# Antibody substitutions at the interface with a DUF5659 protein

The target was a DUF5659 domain-containing protein from Chlamydiia.

Target sequence: MKNDFKIIISSDLDYEDLCAEIYFDNQFVAILTQEKGFENLLIEIYPPENKKSWLFKFSEFENILKKAKEKLWEMQKK

Starting antibody Fv, numbered sequentially along each chain: VH: EVQLVESGGGLIQPGGSLRLSCAASGFTLNSSRISWVRQAPGKGLEWVSVIYSDGSTYYADSVKGRFTISRDNSKNTLYLQMSSLRAEDTAVYYCARGHRPKLAYWGQGTMVTVSS VL: DIQMTQSPFTLSASVGDRVTITCRASQSIDGSLNWYQQKPGKAPKLLIYAAFTLTSGVPSRFSGSESGTDFTLTISSLQPEDFATYYCQQRFLLPRTFGQGTKVEIK

Predicted structure:
């Protein structure tokens, strides 16, 4: 079984600007939104479907948040 | 609980006008983006129009200039004003709330038939 | 506009068959793809979002995959209740666009 993070850029219907969606093992974890501007990103974090909480390695989660922010910025420039 | 209920469909002659309504509950329209999507009998889905939370609108080319999307925030209701109707506008019309990954909401649809 | 090309338009299969439906995007959509199931007289039902993620309550026989701009929906062992029309939809950019649909008929 693979334990992988994925980041997907989408145009969520609740927000006009692009957003970054974070998935772990094909389950939705969080969404980064920029309704207050990119400098003031918001994150919404959702619980897992089949357990009470997420358990991540600190450094891996920190890294995925940084990558999600970077990917969101790069996708907007193009 | 989020619900979307369409109404106002019916039989109309070509060139006529009709207003569809979509009553929303469980969320506030003025903070959301809502779309109209239609499906001609025996055909696939076609996205028609959207209104954003800030009031800006977009229309499919097939309906530009003939259809107007709007909302009444005091009634939490979305509208589609259709004019200069044509036979090809015959379809079931759904309203659909903008989708977060886990949140997809569609109404039951209302039928519009444009026929002589 | 991003065009979504779906194939086949119709397929016939027996209960127990493995069924694969494909959808191609005209440009990169970064995995921002939904799969819907629609039964006659009903509104579409979201099966899969973000190309891979099953909506809560959807049986595990349904799965999605992605390779570049090609996306697939697979039903590993077709059941009688899976008779329906299936649509892909991209949610990367506006306007939202759907594939033409694939009608799955049970033999």

Every complex described here was modeled, and the binding outcomes drawn from those models are predictions, not measurements.

## The light chain along the target's strands

The first step paired heavy Arg97Val with light Phe92Asp. Heavy Arg97 had no lasting contact, while light Phe92 lay against target Ile9 and hydrogen-bonded through its backbone to target Ser11. Predicted binding was greatly reduced, and the variant could not be placed reliably. Putting a carboxylate beside a nonpolar isoleucine may have been costly, though either substitution could have been responsible.

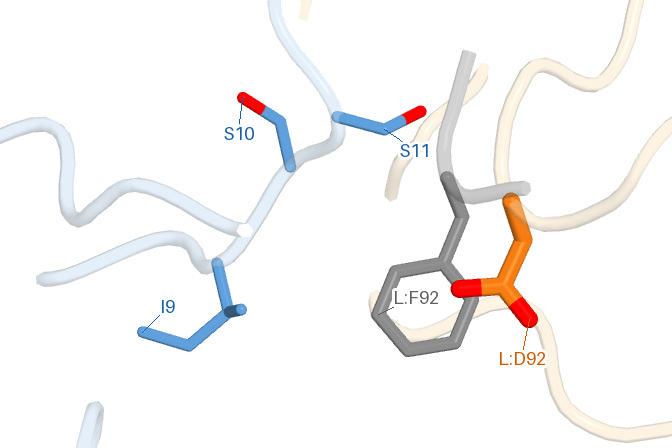
Light Phe92Asp, overlaid on the earlier pose near target Ile9, Ser10 and Ser11, with the old side chain gray, the new one orange and target residues blue. Here and below, any dashes link polar atoms that lie close in one sampled model; a bond that most other predictions lack is treated as absent in the text.

Step 2 combined heavy Lys102Gly, light Tyr49Gly and light Thr53Ile, whose original residues touched target Phe28, Tyr23 and Asn26, respectively. The set was predicted to weaken binding. Neither glycine held a contact, and light Ile53 rested on target Tyr23 and Asn26 without the threonine's hydrogen bond. Stripping side chains away from the target's aromatic rings probably cost more than the isoleucine returned.

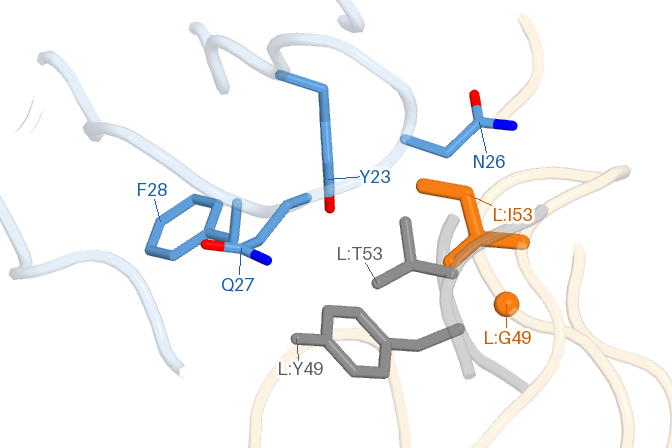
Light Thr53Ile and Tyr49Gly beside target Tyr23, Asn26 and Phe28.

Light Asp30Arg and light Tyr49Phe came next. The aspartate had hydrogen-bonded to the backbone of target Ile9, formed a salt bridge with target Lys71 and touched target Met75; the tyrosine sat on target Tyr23. Predicted binding fell sharply, with no dependable model of the complex. Repulsion between the new arginine and target Lys71 is one plausible cause.

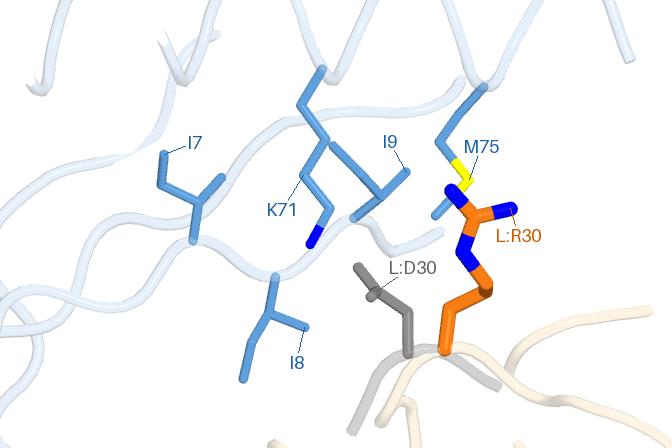
Light Asp30Arg, overlaid on the earlier pose, with target Ile9, Lys71 and Met75.

Step 4, still on the starting design, introduced heavy Ser53Lys, light Arg91Tyr and light Phe92Leu. Heavy Ser53 had no stable partner. Light Arg91 formed a salt bridge with target Glu21 and hydrogen bonds with target Ser10 and Ser11, and light Phe92 covered target Ile9. Predicted binding improved, and this became the working design.

Heavy Lys53 now lay along target Asp14 and Tyr15, pairing backbones with the former. Light Tyr91 gave up the salt bridge but settled against target Ser10 and Asp12, and light Leu92 reached target Met75 as well as Ile9. Both kept their backbone bonds to target Ser11. The gain likely came from extra packing around preserved hydrogen bonds, although no single substitution can be credited.

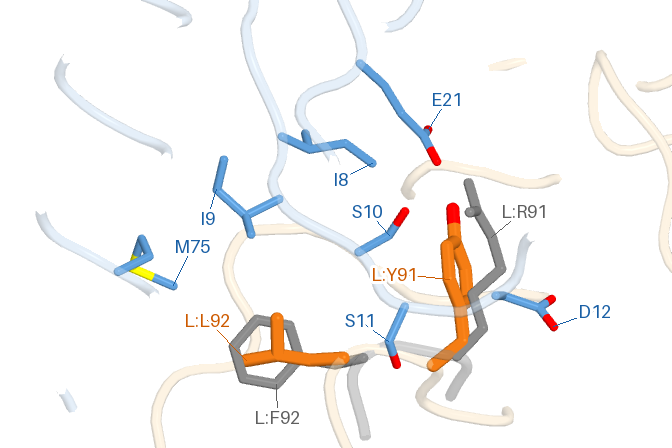
Light Arg91Tyr and Phe92Leu among target Ile9, Ser10, Ser11, Asp12, Glu21 and Met75.

## The acidic loop and the neighboring strands

Step 5 made heavy Arg100Met, light Ala50Val and light Arg96Met. Heavy Arg100 had paired with target Glu44 and leaned on target Leu13 and Tyr46. Light Ala50 touched target Tyr23, and light Arg96 bonded to target Ser11 and Asp12. The combination was predicted to weaken binding severely, and no trustworthy pose emerged. Methionine keeps much of arginine's length but cannot form salt bridges, which probably mattered on so acidic a surface.

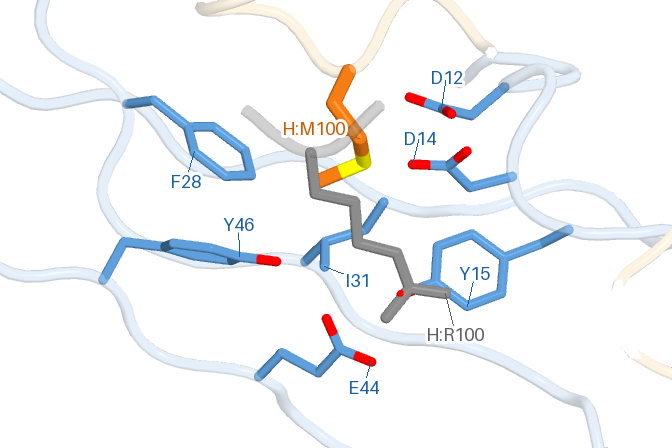
Heavy Arg100Met with target Asp12, Asp14, Glu44 and Tyr46.

Heavy Tyr52Met, light Gly31Glu and light Thr53His followed. The tyrosine spanned the target loop from Leu13 to Glu16, the glycine grazed target Ile8, and the threonine hydrogen-bonded to the backbone of target Asn26. Predicted binding was much reduced. With the pose uncertain, contacts could not explain why, though a glutamate in place of glycine may have crowded the strand.

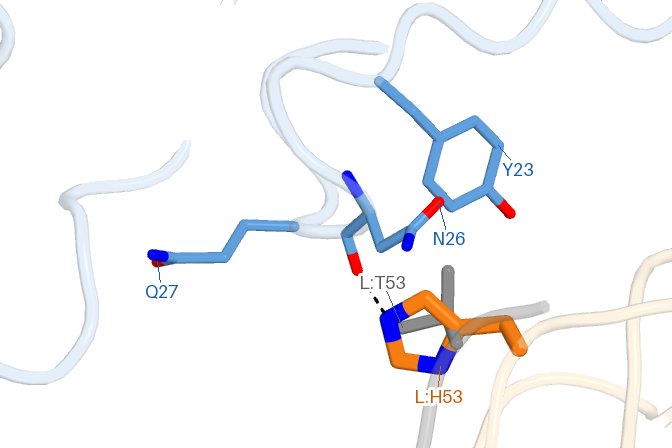
Light Thr53His near target Tyr23, Asn26 and Gln27.

In step 7, the light chain received Asp30Pro, Thr53Ile and Tyr91Lys. On the target, the aspartate had engaged Ile9 and Lys71, the threonine Asn26, and the tyrosine Ser10 through Asp12. The predicted loss of binding was large, and the antibody found no convincing placement. Proline restricts the backbone and has no polar side chain, so it may have disrupted the bond to target Ile9, but the other substitutions are also suspects.

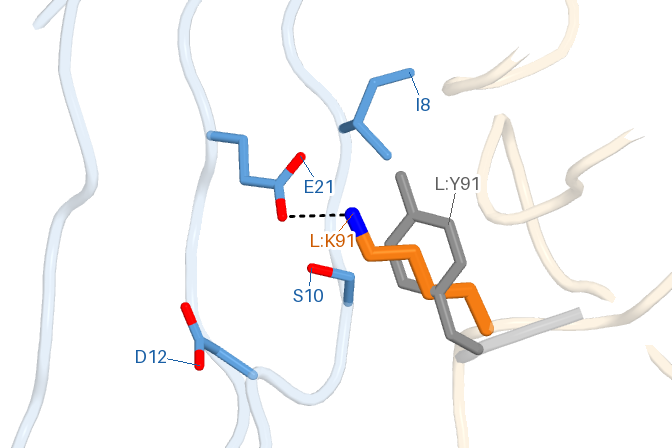
Light Tyr91Lys with target Ile8, Ser10, Asp12 and Glu21.

Step 8 put light Tyr91Lys with heavy Tyr52Ile and heavy Lys53Arg. Together the old residues had lined the target from Ser10 to Glu16. Predicted binding dropped steeply. New salt bridges did form, from light Lys91 to target Glu21 and from heavy Arg53 to target Asp14. However, heavy Ile52 reached only target Glu16, and light Lys91 lacked the tyrosine's packing on target Asp12. Added charge pairs apparently could not make up for a looser fit along the loop.

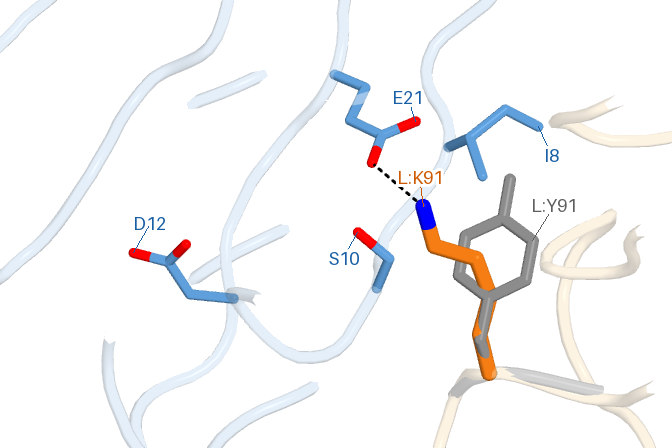
Light Tyr91Lys shown against target Ser10, Asp12 and Glu21.

## Around target Tyr23, Ile9 and Met75

Step 9 consisted of light Thr53Ala and light Leu93Ser. The threonine had bonded to and rested on target Asn26, whereas the leucine only brushed target Ser11. The pair was predicted to strengthen binding, and both entered the working design. Light Ala53 now touched target Tyr23, and neighboring light Phe52 gained contact with target Lys6, Ile8 and Tyr23. Light Ser93 stayed peripheral. The smaller alanine may have let the phenylalanine settle onto the strands, though it was not tested alone.

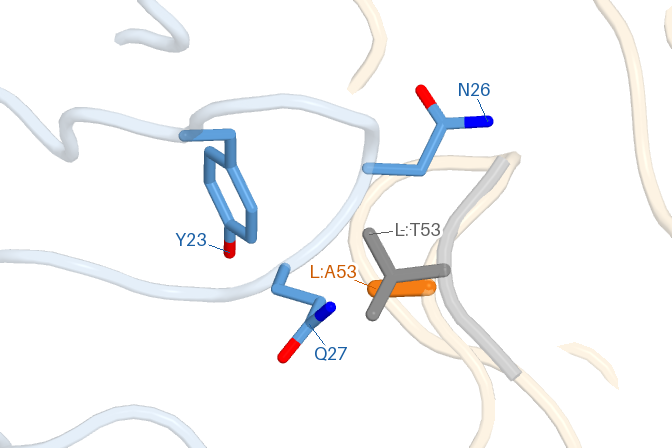
Light Thr53Ala beside target Tyr23, Asn26 and Gln27.

Next came light Asp30Leu and light Tyr91Thr. The aspartate had held target Lys71 and the backbone of target Ile9, and the tyrosine lay over target Ser10 and Asp12. Predicted binding was reduced. Light Leu30 made only nonpolar contact, with target Ile9 and Met75, while light Thr91 lost the packing on target Ser10 and the backbone pairing with target Ser11. Hydrogen bonds along this strand seemed to be worth more than the added hydrophobic surface.

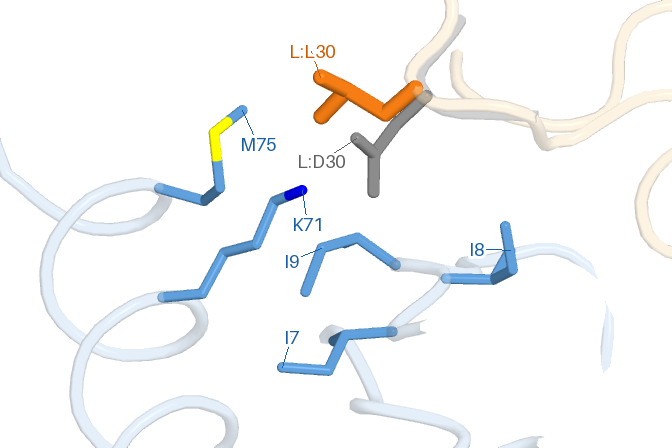
Light Asp30Leu with target Ile9, Lys71 and Met75.

Step 11 brought together heavy Tyr52Lys, heavy Pro101Leu and light Leu92Lys. On the target, the tyrosine had touched Tyr15 and Glu16, the proline Phe28, and the leucine Ile9, Ser11 and Met75. These substitutions were predicted to weaken binding. The antibody shifted, and although heavy Leu101 spread over target Glu21, Phe28, Ile31 and Tyr46, neither lysine found a stable partner. The packing lost at those positions probably outweighed the leucine's gains.

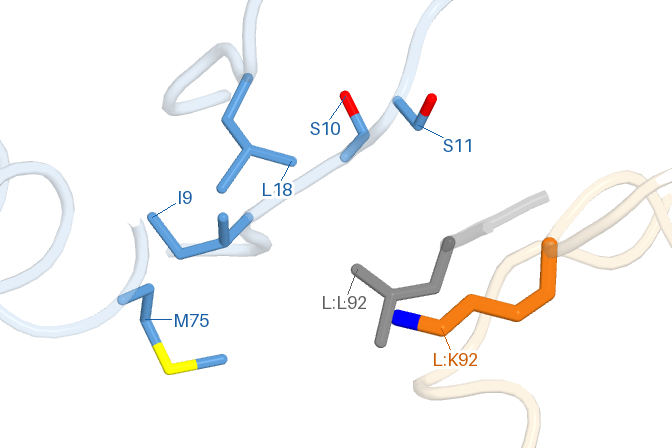
Light Leu92Lys near target Ile9, Ser11, Leu18 and Met75.

## The heavy chain and the target's carboxylates

Step 12 made heavy Arg33Gly, heavy Asp54Thr and light Asp30Ser. Heavy Arg33 had formed a salt bridge with target Asp12 and contacted target Leu13 and Asp14. Heavy Asp54 sat near the like-charged target Glu16, and light Asp30 engaged target Ile9 and Lys71. Predicted binding was improved, so all three were carried forward.

Heavy Gly33 hydrogen-bonded through its backbone to target Leu13 and Asp14, while heavy Arg100 took up the salt bridge to target Asp12. Heavy Thr54 rested on target Tyr15 and hydrogen-bonded to target Glu16. Light Ser30 kept the bond to target Ile9 without the salt bridge. Exchanging a repulsion for a hydrogen bond is an attractive explanation, but the contributions were not separated.

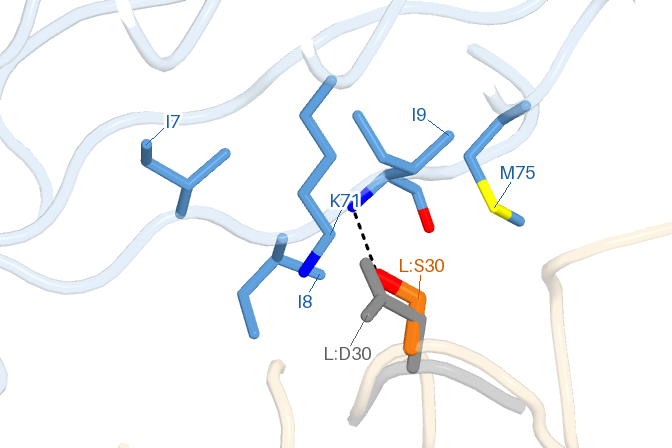
Light Asp30Ser beside target Ile9, Lys71 and Met75.

Heavy Arg100Gly and heavy Lys102Arg were then applied to the new working design. The old arginine had salt bridges to target Asp12 and Glu44, and the lysine paired with target Glu21. Binding was predicted to weaken. Heavy Gly100 made no lasting contact, and heavy Arg102 turned to target Asp12. Both glutamates thus lost these partners, which likely explained the decline.

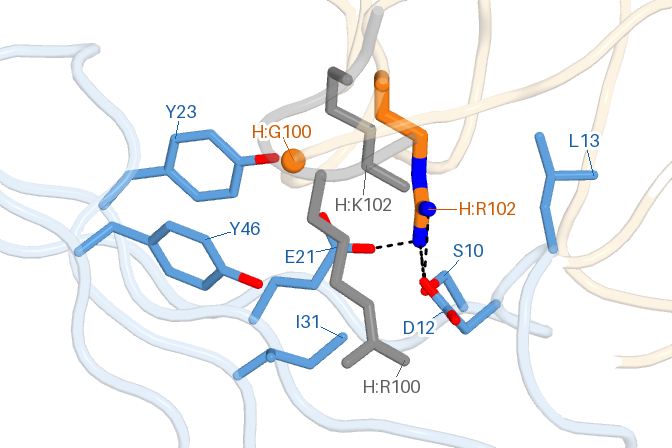
Heavy Arg100Gly and Lys102Arg with target Asp12, Leu13, Glu21 and Tyr46.

Step 14 altered the heavy chain with Gly33Leu, Lys53Pro and Arg100Tyr. The glycine and lysine had paired backbones with target Leu13 and Asp14, respectively, and the arginine bridged target Asp12 and Glu44. A large reduction in predicted binding followed. Heavy Leu33 and Pro53 still touched the loop, but those backbone pairings were gone, and heavy Tyr100 lay on target Phe28 with no salt bridge. Proline's lack of an amide hydrogen and tyrosine's lack of charge may both have contributed.

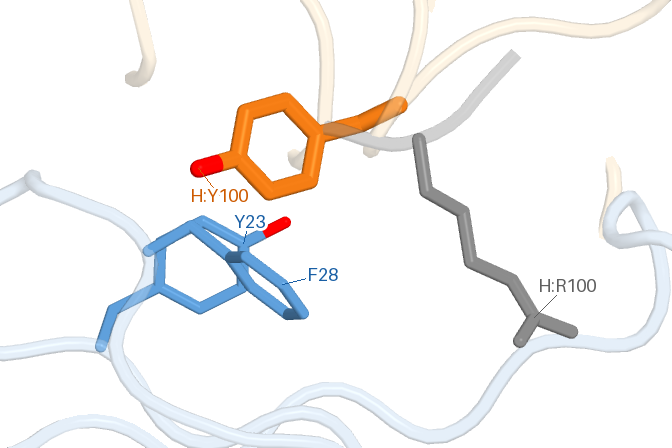
Heavy Arg100Tyr near target Tyr23 and Phe28, with the old binder overlaid on the new pose.

## The stretch from target Ile9 to Glu16

Step 15 combined heavy Ser32His, heavy Thr54Asn and light Leu92Asp. On the target, the serine had skimmed Asp14, the threonine engaged Tyr15 and Glu16, and the leucine covered Ile9 and Met75. Predicted binding declined. Heavy His32 pressed against target Asp14 and heavy Asn54 kept a bond to target Glu16, but light Asp92 made only marginal contact, and light Ser30 lost its hold on target Ile9. As in steps 1 and 11, a charge at light position 92 appeared ill suited to this nonpolar patch.

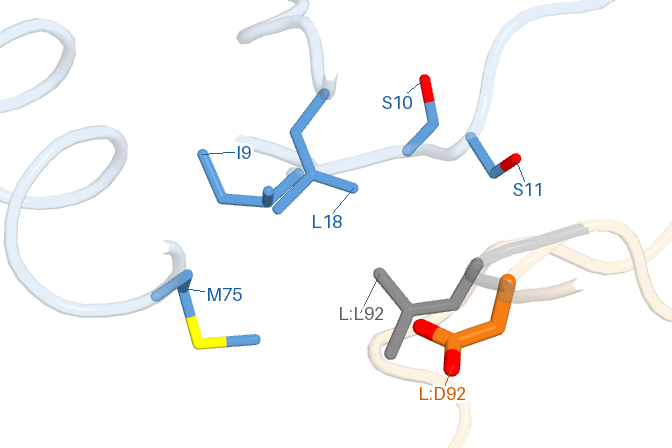
Light Leu92Asp with target Ile9, Ser11 and Met75.

Heavy Tyr52Asp, light Tyr91Asn and light Leu92Ile made up step 16. Heavy Tyr52 had stretched along target Leu13 to Glu16, light Tyr91 sat on target Ser10, and light Leu92 touched target Ile9 and Met75. Predicted binding was strongly reduced. Heavy Asp52 scarcely reached target Leu13, light Asn91 kept only its backbone pairing with target Ser11, and light Ile92 lost target Met75 and Ser11. Removing both rings while bringing an acid to an acidic loop was probably too costly.

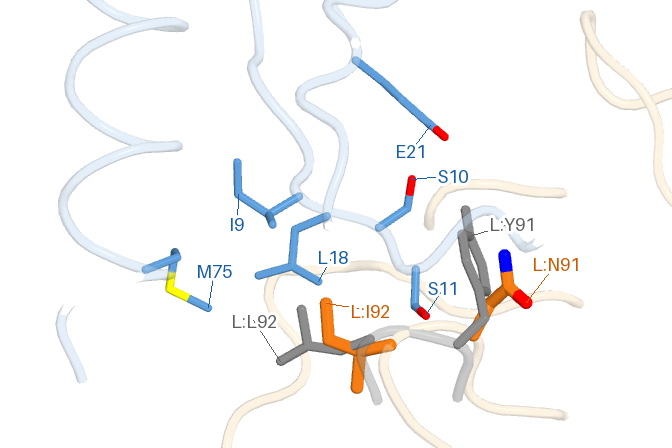
Light Leu92Ile and Tyr91Asn among target Ile9, Ser10, Ser11 and Met75.

Step 17 paired heavy Tyr52Leu with heavy Lys102Arg, replacing the ring along target Leu13 to Glu16 and the partner of target Glu21. Predicted binding was essentially unchanged, and the working design was kept. Heavy Leu52 still touched target Leu13 and Glu16, while heavy Arg102 had no steady partner. Heavy Val50 gained contact with target Leu13, and heavy Lys53 moved its backbone pairing to that residue, which may have offset the losses.

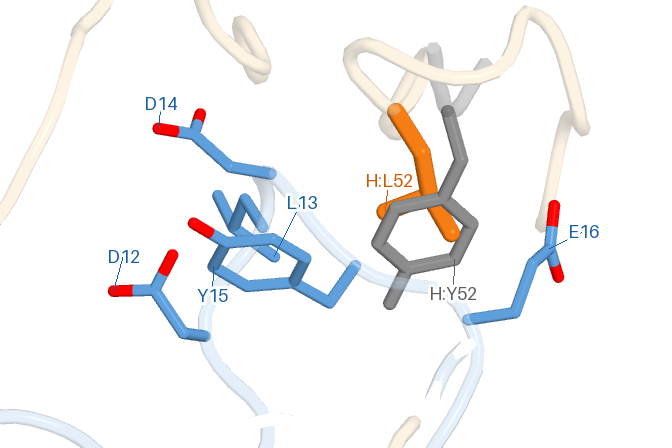
Heavy Tyr52Leu along target Asp12, Leu13, Asp14, Tyr15 and Glu16.

## The whole interface

The best design was the one from step 12, with predicted binding greatly improved over the start. It carried heavy Arg33Gly, Ser53Lys and Asp54Thr, together with light Asp30Ser, Thr53Ala, Arg91Tyr, Phe92Leu and Leu93Ser.

Final sequence: VH: EVQLVESGGGLIQPGGSLRLSCAASGFTLNSSGISWVRQAPGKGLEWVSVIYKTGSTYYADSVKGRFTISRDNSKNTLYLQMSSLRAEDTAVYYCARGHRPKLAYWGQGTMVTVSS VL: DIQMTQSPFTLSASVGDRVTITCRASQSISGSLNWYQQKPGKAPKLLIYAAFALTSGVPSRFSGSESGTDFTLTISSLQPEDFATYYCQQYLSLPRTFGQGTKVEIK

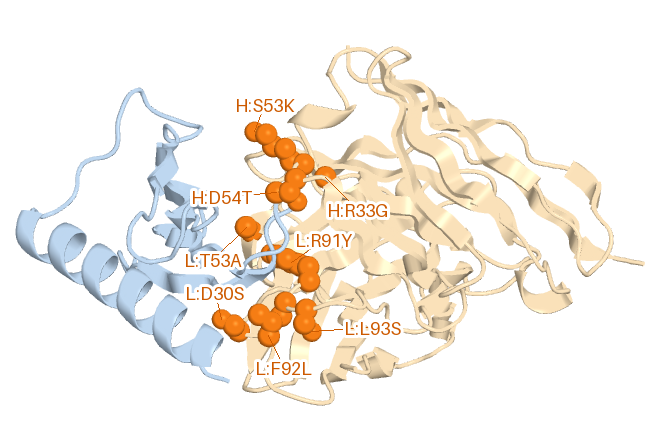
The final complex, with the target pale blue, the binder pale orange and side chains that differ from the start as orange spheres.

Because substitutions always came in groups, the preferences at individual positions are inferences. Along the target strand from Ile9 to Ser11, the predictions favored hydrogen bonds with close packing around them: a small polar residue at light 30, tyrosine at light 91, and leucine at light 92 against target Ile9 and Met75. Around target Tyr23, they favored alanine at light 53 alongside the aromatic light Tyr49 and Phe52.

At the target's acidic loop, the favored arrangement was backbone pairing from heavy Gly33 and Lys53, a neutral hydrogen-bonding residue at heavy 54, and tyrosine at heavy 52, where leucine was the only replacement seen without a predicted loss. Arginine at heavy 100 supplied the charge for target Asp12 and Glu44, and every variant lacking it had reduced predicted binding.

The predictions argued against charged residues at light 92 or heavy 52, proline at light 30 or heavy 53, and acids close to target Glu16. They also gave little reason to chase salt bridges at the expense of fit, since predicted binding could improve when one was given up, provided that backbone hydrogen bonds and snug packing remained.